# Fitting a helical minibinder to TniB

This site on the bacterial protein TniB poses a problem of mixed chemistry. Its helices expose leucine, isoleucine, phenylalanine and methionine among serines, a histidine and several charged groups, so a binder must cover a greasy surface without stranding the polar atoms.

Target: MLPVWEANDDCCSLLASFAASLPLRRPSPIATLDMARYLLTRSEGTIGELAHLLMAAAIVAVESGEEAINHRTLSMAC

Starting binder, three helices in 74 residues: SSEEKADKSMELAERLARAAKSRSKEELEKMLKNKEEAIDNFDFEKFKSKSDAEDIKEFFSLIRRIYKRLLEER

Co-folded model of the target and the binder:
């Protein structure tokens, strides 16, 4: 059984760092508890799937010109 | 399965690099400098699981590879 991440301040800190590392022109407003809950549900609480999801959203964000990970680009990712 | 996940990560990184190909060298260098500072300041000691810390490190390694590839193409 793999550890399951919880939507807490540490998770928000991780999300801020992941988003800040991506090659996007605009800030990605994902370091909130609500977004953390959403992302953990989508990623089933694993870092690997979270990384895949954020990279997929980043691809959409660049291709669409939106240049940010947000609810819209996340919903368009896979 | 480990190989399949690594292949997916690499595929996504390559797609992201291709999507970001139009960025100028100056923009990429500025982004990389700012992002390396954020990555270098990340506190891995917060995380109880060594497995999670290694997954986080692997993500940042992929991101650095994306920037390296983009800068090489300049």
């Amino acid at each position: 059984m793999l550890p399951v991440w919880e939507a807490n301040d540490d998770c928000c800190s991780l999300l801020a760092s992941f988003a800040a590392s991506l090659p996007l022109r605009r800030p990605s407003p994902i370091a909130t508890l609500d977004m953390a809950r959403y992302l953990l549900t989508r990623s089933e609480g694993t870092i690997g799937e979270l990384a895949h999801l954020l990279m997929a959203a980043a691809i959409v964000a660049v291709e669409s010109g939106e240049e940010a990970i947000n609810h819209r680009t996340l919903s368009m990712a896979c | 399965s480990s190989e399949e996940k690594a292949d997916k990560s690499m595929e996504l990184a390559e797609r992201l690099a291709r999507a970001a190909k139009s960025r100028s060298k100056e923009e990429l260098e500025k982004m990389l400098k700012n992002k390396e500072e954020a990555i270098d300041n990340f506190d891995f000691e917060k995380f109880k699981s060594k497995s999670d810390a290694e997954d986080i490190k692997e993500f940042f390694s992929l991101i650095r590879r994306i920037y390296k590839r983009l800068l090489e193409e300049r």

The structures and binding effects described here may be plausible, but all were computed and none measured. Each variant carried substitutions in the binder and was compared with the best design up to that point, its parent.

## Variant 1

Leucine 16 to arginine and alanine 19 to glycine changed the first helix, where Leu16 lay against the target's Pro23, Ala58 and Ile59, and Ala19 against its Val62. In silico, the pair lowered affinity sharply. The complex could not be placed reliably, but burying a charge and loosening the helix with glycine were both plausible costs.

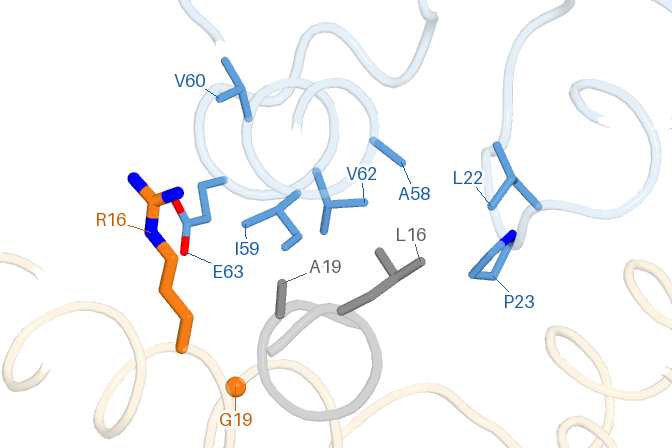
Leucine 16 to arginine and alanine 19 to glycine, laid onto the parent's pose near target Pro23, Ala58, Ile59 and Val62, with old side chains gray, new ones orange and target residues blue. Only one of the repeated predictions is pictured each time, with dashes for its possible hydrogen bonds; the text counts only contacts that most of the models share.

## Variant 2

Arginine 15 to phenylalanine came with isoleucine 56 to tyrosine. Arg15 had touched the target's Ile59, and Ile56 its Leu14, Phe18 and Ile47. Against the parent, predicted binding was far worse. No trustworthy pose emerged; tyrosine may have been too bulky for its pocket, though either substitution could have been responsible.

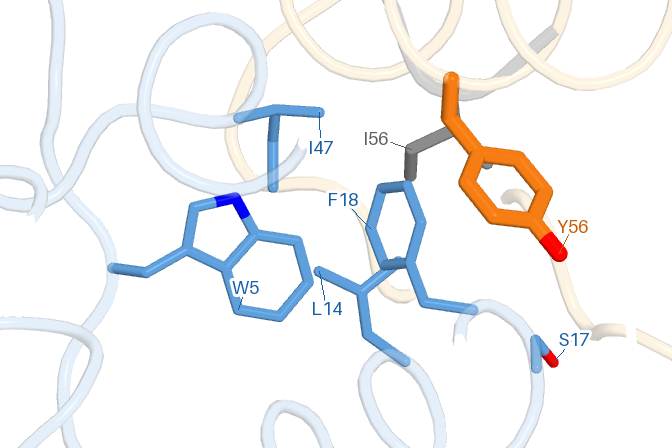
Isoleucine 56 to tyrosine, with target Leu14, Phe18 and Ile47.

## Variant 3

Phenylalanine 59 to isoleucine replaced a third-helix ring that met the target's Phe18, Leu22, Ala51 and Met55. In a word, the prediction was neutral, and the parent stayed. Isoleucine kept Phe18 and Ala51 and reached Ile47 in place of the others, suggesting that this patch needed a hydrophobe but not necessarily a ring.

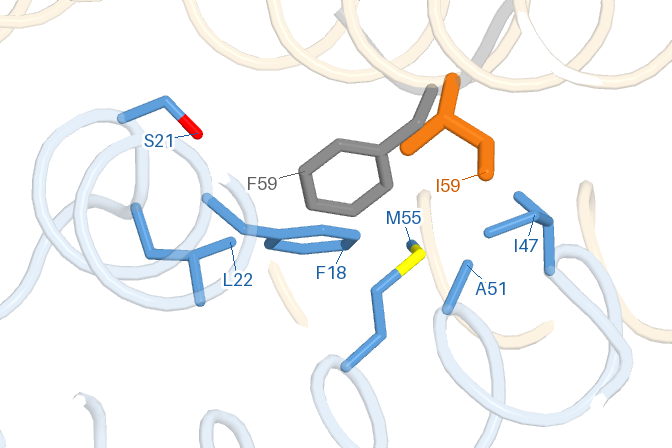
Phenylalanine 59 to isoleucine, with target Phe18, Leu22, Ile47, Ala51 and Met55.

## Variant 4

This variant combined leucine 12 to glutamate, phenylalanine 47 to methionine and phenylalanine 59 to tyrosine. Leu12 had rested on the target's His52, Met55 and Ala56, Phe47 on its Trp5, and Phe59 on the patch around its Phe18. Predicted recognition of the target was poorer. Met47 still met Trp5, while Glu12 and Tyr59 hydrogen-bonded to the target's His52 and Ser21, respectively. Those bonds perhaps failed to repay the removal of water from the new polar groups.

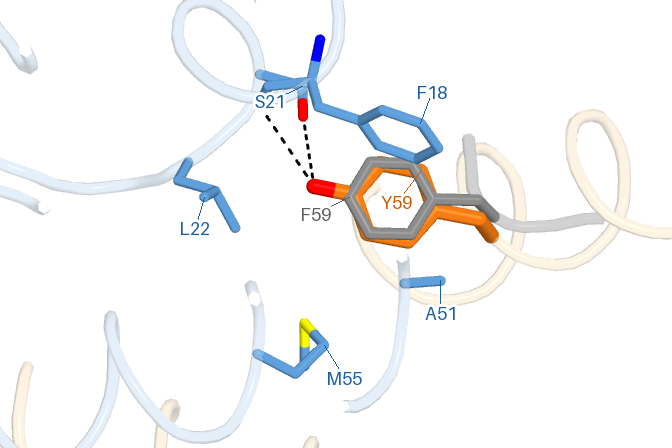
Phenylalanine 59 to tyrosine, with target Phe18, Ser21, Leu22, Ala51 and Met55.

## Variant 5

Asparagine 34 to lysine altered a second-helix residue that had no lasting contact with TniB. It seemed favorable to modelled binding, and this variant became the parent. Lys34 lay against the target's Ala20, and the binder's Lys46 settled against target Asp10. Lysine's long hydrocarbon stem probably covered surface that asparagine could not reach.

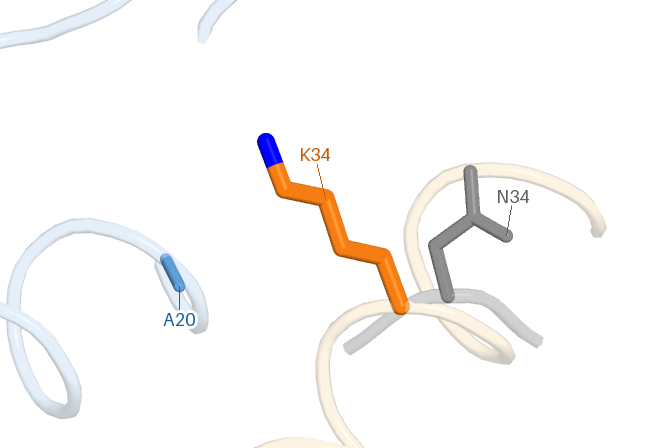
Asparagine 34 to lysine, with target Ala20.

## Variant 6

Serine 9 to histidine was paired with alanine 38 to asparagine. Ser9 had hydrogen-bonded to the target's His52, while Ala38 only grazed its Ser17 and Ala20. The computed verdict was impairment. His9 bonded instead to the backbone of target Gly48 and touched His52 and Met55, but the binder's Leu12 lost target Ala56. Asn38 remained marginal. The larger residue at 9 may have disturbed the seating of the helix.

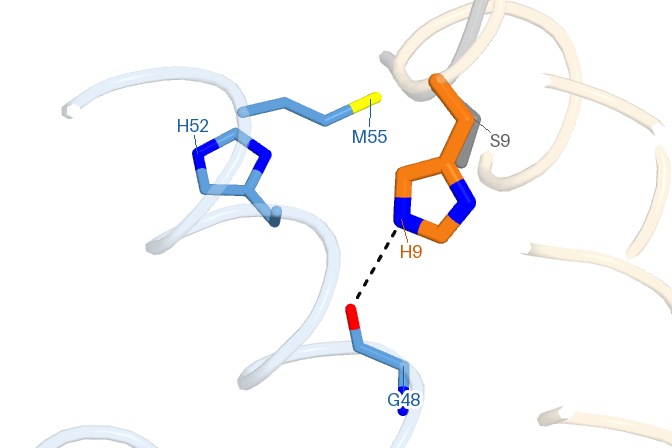
Serine 9 to histidine, with target Gly48, His52 and Met55.

## Variant 7

Isoleucine 56 to valine shortened the side chain facing the target's Leu14, Phe18 and Ile47. In silico, affinity was essentially unaltered, and isoleucine was retained. Valine reached the same residues, so a slightly smaller branched hydrophobe apparently sufficed.

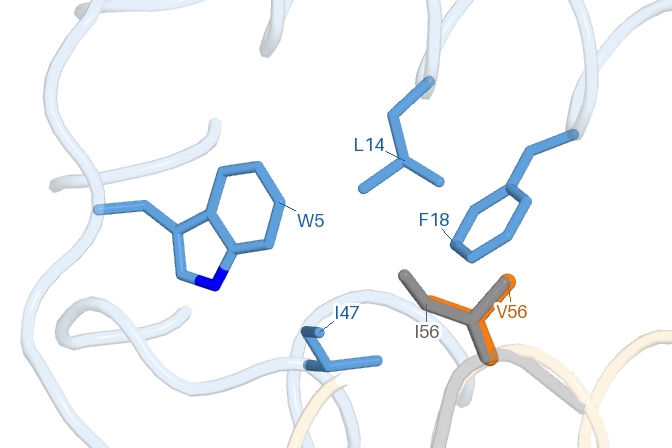
Isoleucine 56 to valine, with target Leu14, Phe18 and Ile47.

## Variant 8

Arginine 23 to lysine, methionine 31 to phenylalanine and alanine 38 to valine came together. Arg23, in a binder loop, had bonded to the backbone of target Pro23 and paired with Glu67, close to the like charge of Arg25. Met31 covered the target's Pro23, Leu24 and Arg25, and Ala38 skimmed its Ser17 and Ala20. Predicted binding was better than the parent's, and all three were carried forward.

Lys23 preserved the hydrogen bond and salt bridge and now leaned on Pro23 rather than Arg25. Phe31 covered the same stretch as methionine, and Val38 made firm contact with Ser17. A closer fit was the likely benefit, although no single substitution could be credited.

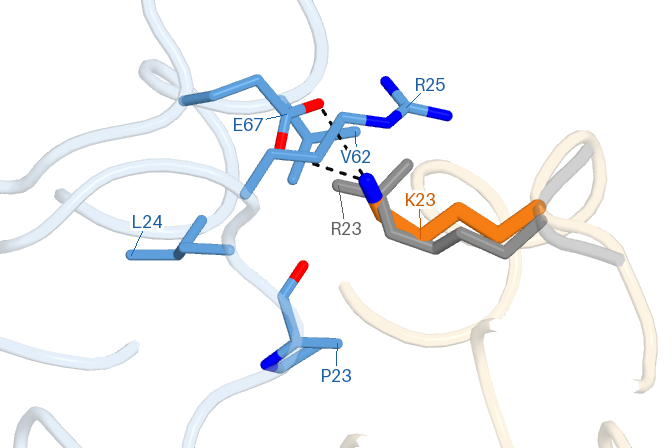
Arginine 23 to lysine, with target Pro23, Arg25, Val62 and Glu67.

## Variant 9

Alanine 19 to phenylalanine and isoleucine 63 to valine changed residues touching the target's Val62 and Leu22, respectively. The prediction, in a word, was worse. Phe19 still met Val62, and Val63 moved to target Ser21, but the binder's Ser9 lost its bond to target His52, and Leu12 left His52 and Met55. The bulky ring may have levered the first helix out of position.

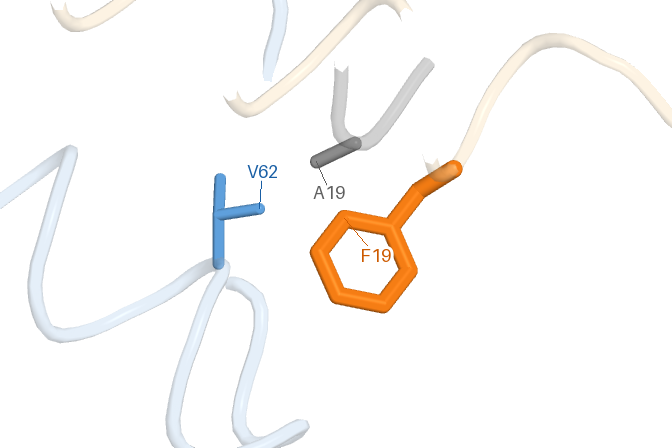
Alanine 19 to phenylalanine beside target Val62, with the old binder laid onto the new pose.

## Variant 10

Lysine 8 to proline accompanied isoleucine 63 to arginine. Lys8 had lain against the target's His52, and Ile63 against its Leu22. Modelled recognition was far poorer. Pro8 hardly reached His52, Arg63 bonded to the backbone of target Ser21, and the binder's Leu62 lost target Met55. A proline within a helix and a charge beside the nonpolar patch could each have been costly.

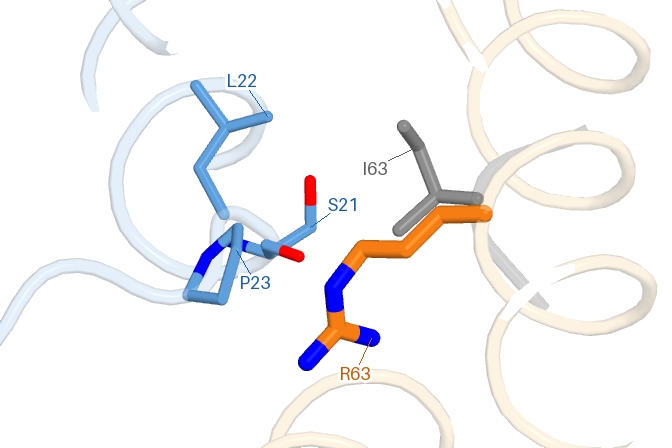
Isoleucine 63 to arginine, with target Ser21, Leu22 and Pro23.

## Variant 11

Leucine 12 to alanine was combined with valine 38 to methionine. Leu12 had spanned the target's His52, Met55 and Ala56, and Val38 touched its Ser17. The pair appeared unfavorable to predicted binding. Met38 kept Ser17, but Ala12 reached only Met55, and the bond from binder Ser9 to His52 disappeared. Leucine's bulk had probably helped seat this helix.

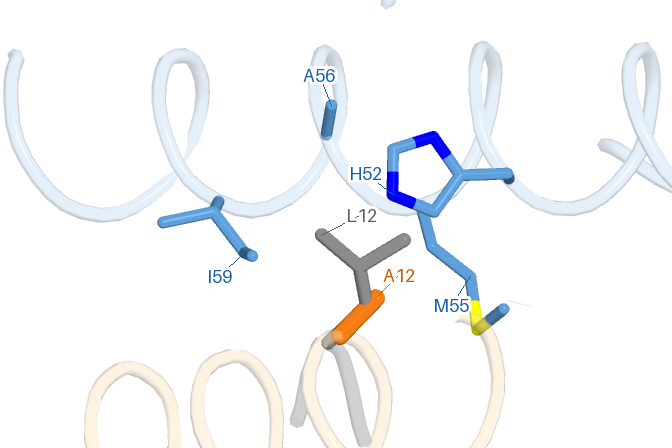
Leucine 12 to alanine, with target His52, Met55, Ala56 and Ile59.

## Variant 12

Leucine 12 to proline, on its own, changed that same contact with the target's His52, Met55 and Ala56. The computed verdict was severe impairment. Pro12 merely brushed target Ile59, and the binder's Lys8 and Ser9 both let go of His52. Proline lacks both leucine's reach and the amide hydrogen a helix needs, which would explain why the neighbors suffered too.

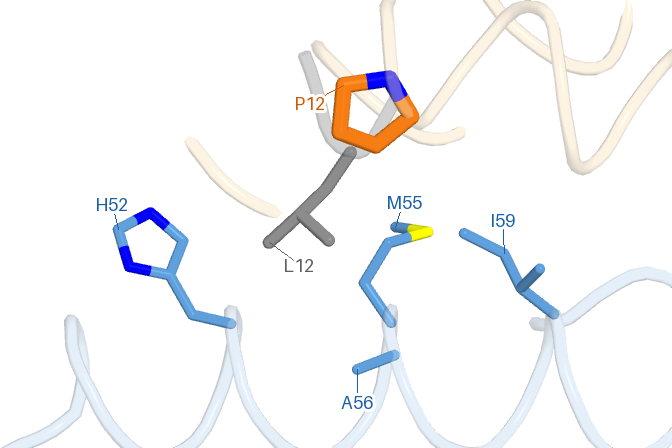
Leucine 12 to proline, with target His52, Met55, Ala56 and Ile59.

## Variant 13

Lysine 35 to histidine came with isoleucine 63 to valine. In the parent, Lys35 touched the target's Ser21 and Ile63 its Leu22. In silico, the pair raised affinity, and both were kept. His35 hydrogen-bonded to Ser21, and Val63 nestled against the same serine. The binder's Ala20 also gained target Pro23, and Val38 gained target Ala20. The new bond was an attractive explanation, but valine's share remained unknown, since it had also appeared in the unsuccessful variant 9 and never alone.

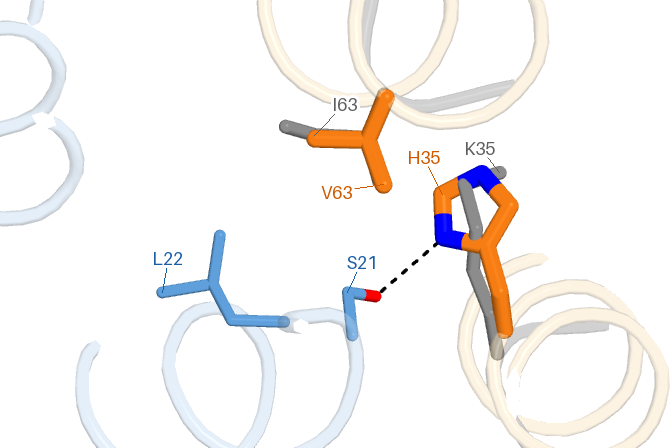
Lysine 35 to histidine and isoleucine 63 to valine, with target Ser21 and Leu22.

## Variant 14

Leucine 12 to proline returned, now with isoleucine 39 to valine. Leu12 still met the target's His52, Met55 and Ala56, whereas Ile39 had no persistent contact. Relative to the new parent, predicted binding was worse. Pro12 retained only His52, and Val39 stayed off the interface. The binder's Lys8 and Ser9 again lost His52, and Lys8 lost a salt bridge to target Glu49, consistent with a distorted first helix.

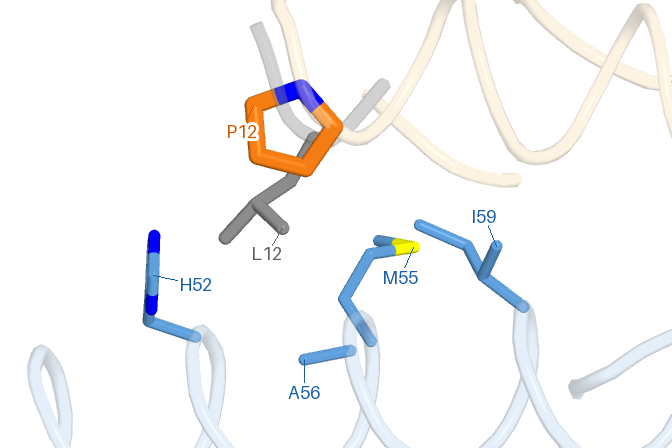
Leucine 12 to proline in this parent, with target His52, Met55, Ala56 and Ile59.

## Variant 15

This variant joined phenylalanine 31 to aspartate, lysine 48 to asparagine and phenylalanine 60 to valine. Phe31 had covered the target's Pro23 and Leu24, Phe60 met its Phe18, and Lys48 had no regular partner. The one-word prediction was worse. Asp31 scarcely reached Pro23, and neither Asn48 nor Val60 engaged the target. Losing the nonpolar cover of the rings was the likeliest cause.

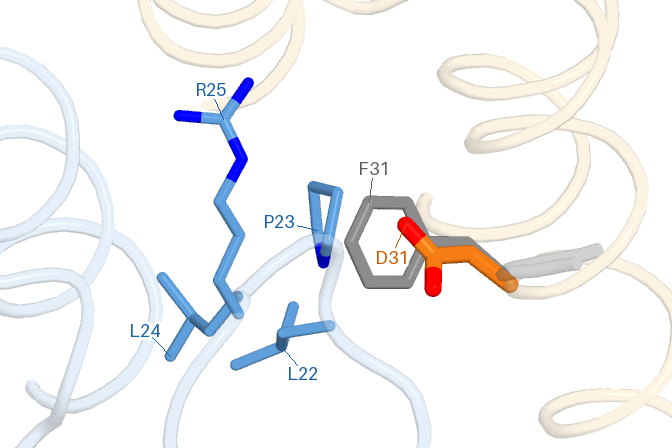
Phenylalanine 31 to aspartate, with target Leu22, Pro23, Leu24 and Arg25.

## Variant 16

Lysine 68 to valine changed a third-helix residue with no sustained target contact. Modelled recognition was intact but no better, so lysine stayed. Valine made no contact either, presumably leaving the interface undisturbed.

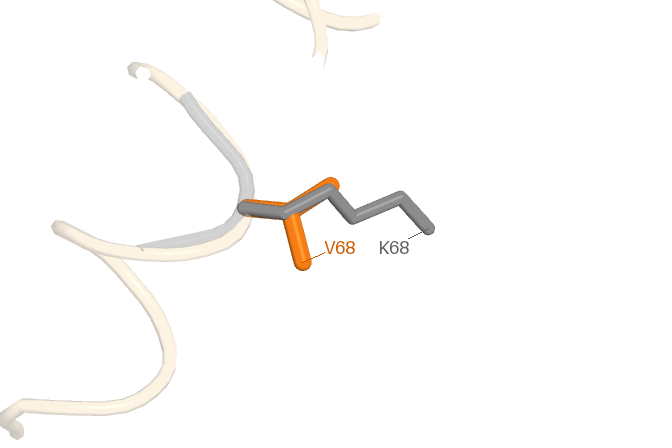
Lysine 68 to valine, with no target residue near enough to be drawn.

## Variant 17

Aspartate 52 to valine, phenylalanine 59 to tryptophan and phenylalanine 60 to tyrosine were made together. Asp52 had touched the target's Ile47, Phe59 its Phe18, Leu22, Ala51 and Met55, and Phe60 its Phe18. The combination seemed unfavorable to computed binding. Val52 and Tyr60 kept their partners, while Trp59 exchanged Met55 for Ser21. Elsewhere, the binder's Lys8 lost target Glu49 and its Ala20 lost target Pro23. Crowding by the larger rings was possible, but the contacts did not settle the cause.

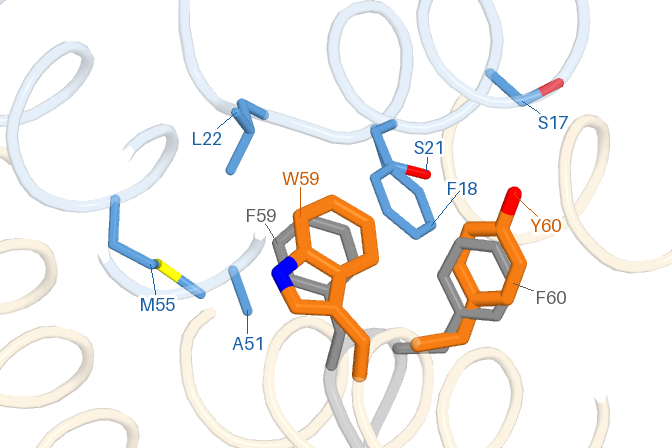
Phenylalanine 59 to tryptophan and phenylalanine 60 to tyrosine, with target Phe18, Ser21, Leu22, Ala51 and Met55.

## The resulting design

Variant 13 was the best overall, with a confidently modelled interface and far better predicted binding than the start. It had accumulated Lys23, Phe31, Lys34, His35, Val38 and Val63.

Final binder: SSEEKADKSMELAERLARAAKSKSKEELEKFLKKHEEVIDNFDFEKFKSKSDAEDIKEFFSLVRRIYKRLLEER

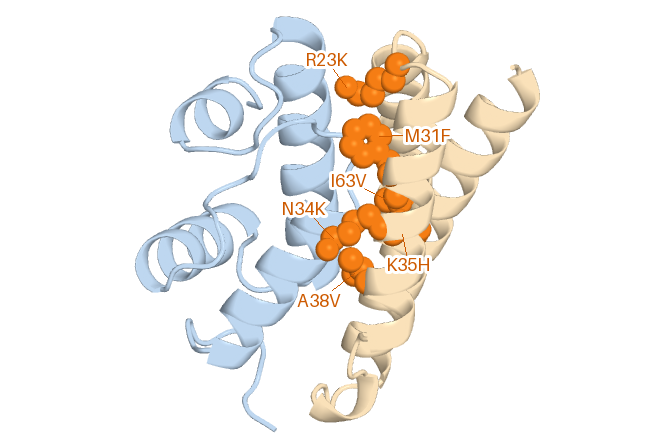
The final complex, with the target pale blue, the binder pale orange and the side chains that differ from the start as orange spheres.

## What TniB wants from a binder

The predictions favored an unbroken first helix, with Leu12 on the target's His52, Met55 and Ala56, and Leu16 on its Pro23, Ala58 and Ile59. Small residues suited binder position 9, where serine bonded to His52, and position 19, where alanine faced target Val62.

Around the target's Phe18, they favored moderately sized hydrophobes: isoleucine or valine at binder position 56, phenylalanine or isoleucine at 59, and phenylalanine at 60. Along the target's Ser17 to Leu24, the preferred set was the binder's Phe31, Val38 and Val63 for nonpolar cover, His35 for a hydrogen bond to Ser21, and Lys34 against Ala20, the only gain traced to a single substitution. At the rim, the binder's Lys8, Lys23, Glu27 and Lys46 paired with the target's Glu49, Glu67, Arg25 and Asp10, respectively.

The clearest thing to avoid was proline at binder position 12. With less certainty, because the substitutions came in groups, the predictions also disfavored charges at 12, 16, 31 or 63, larger rings at 19, 56 or 59, and new hydrogen bonds bought at the expense of nonpolar fit.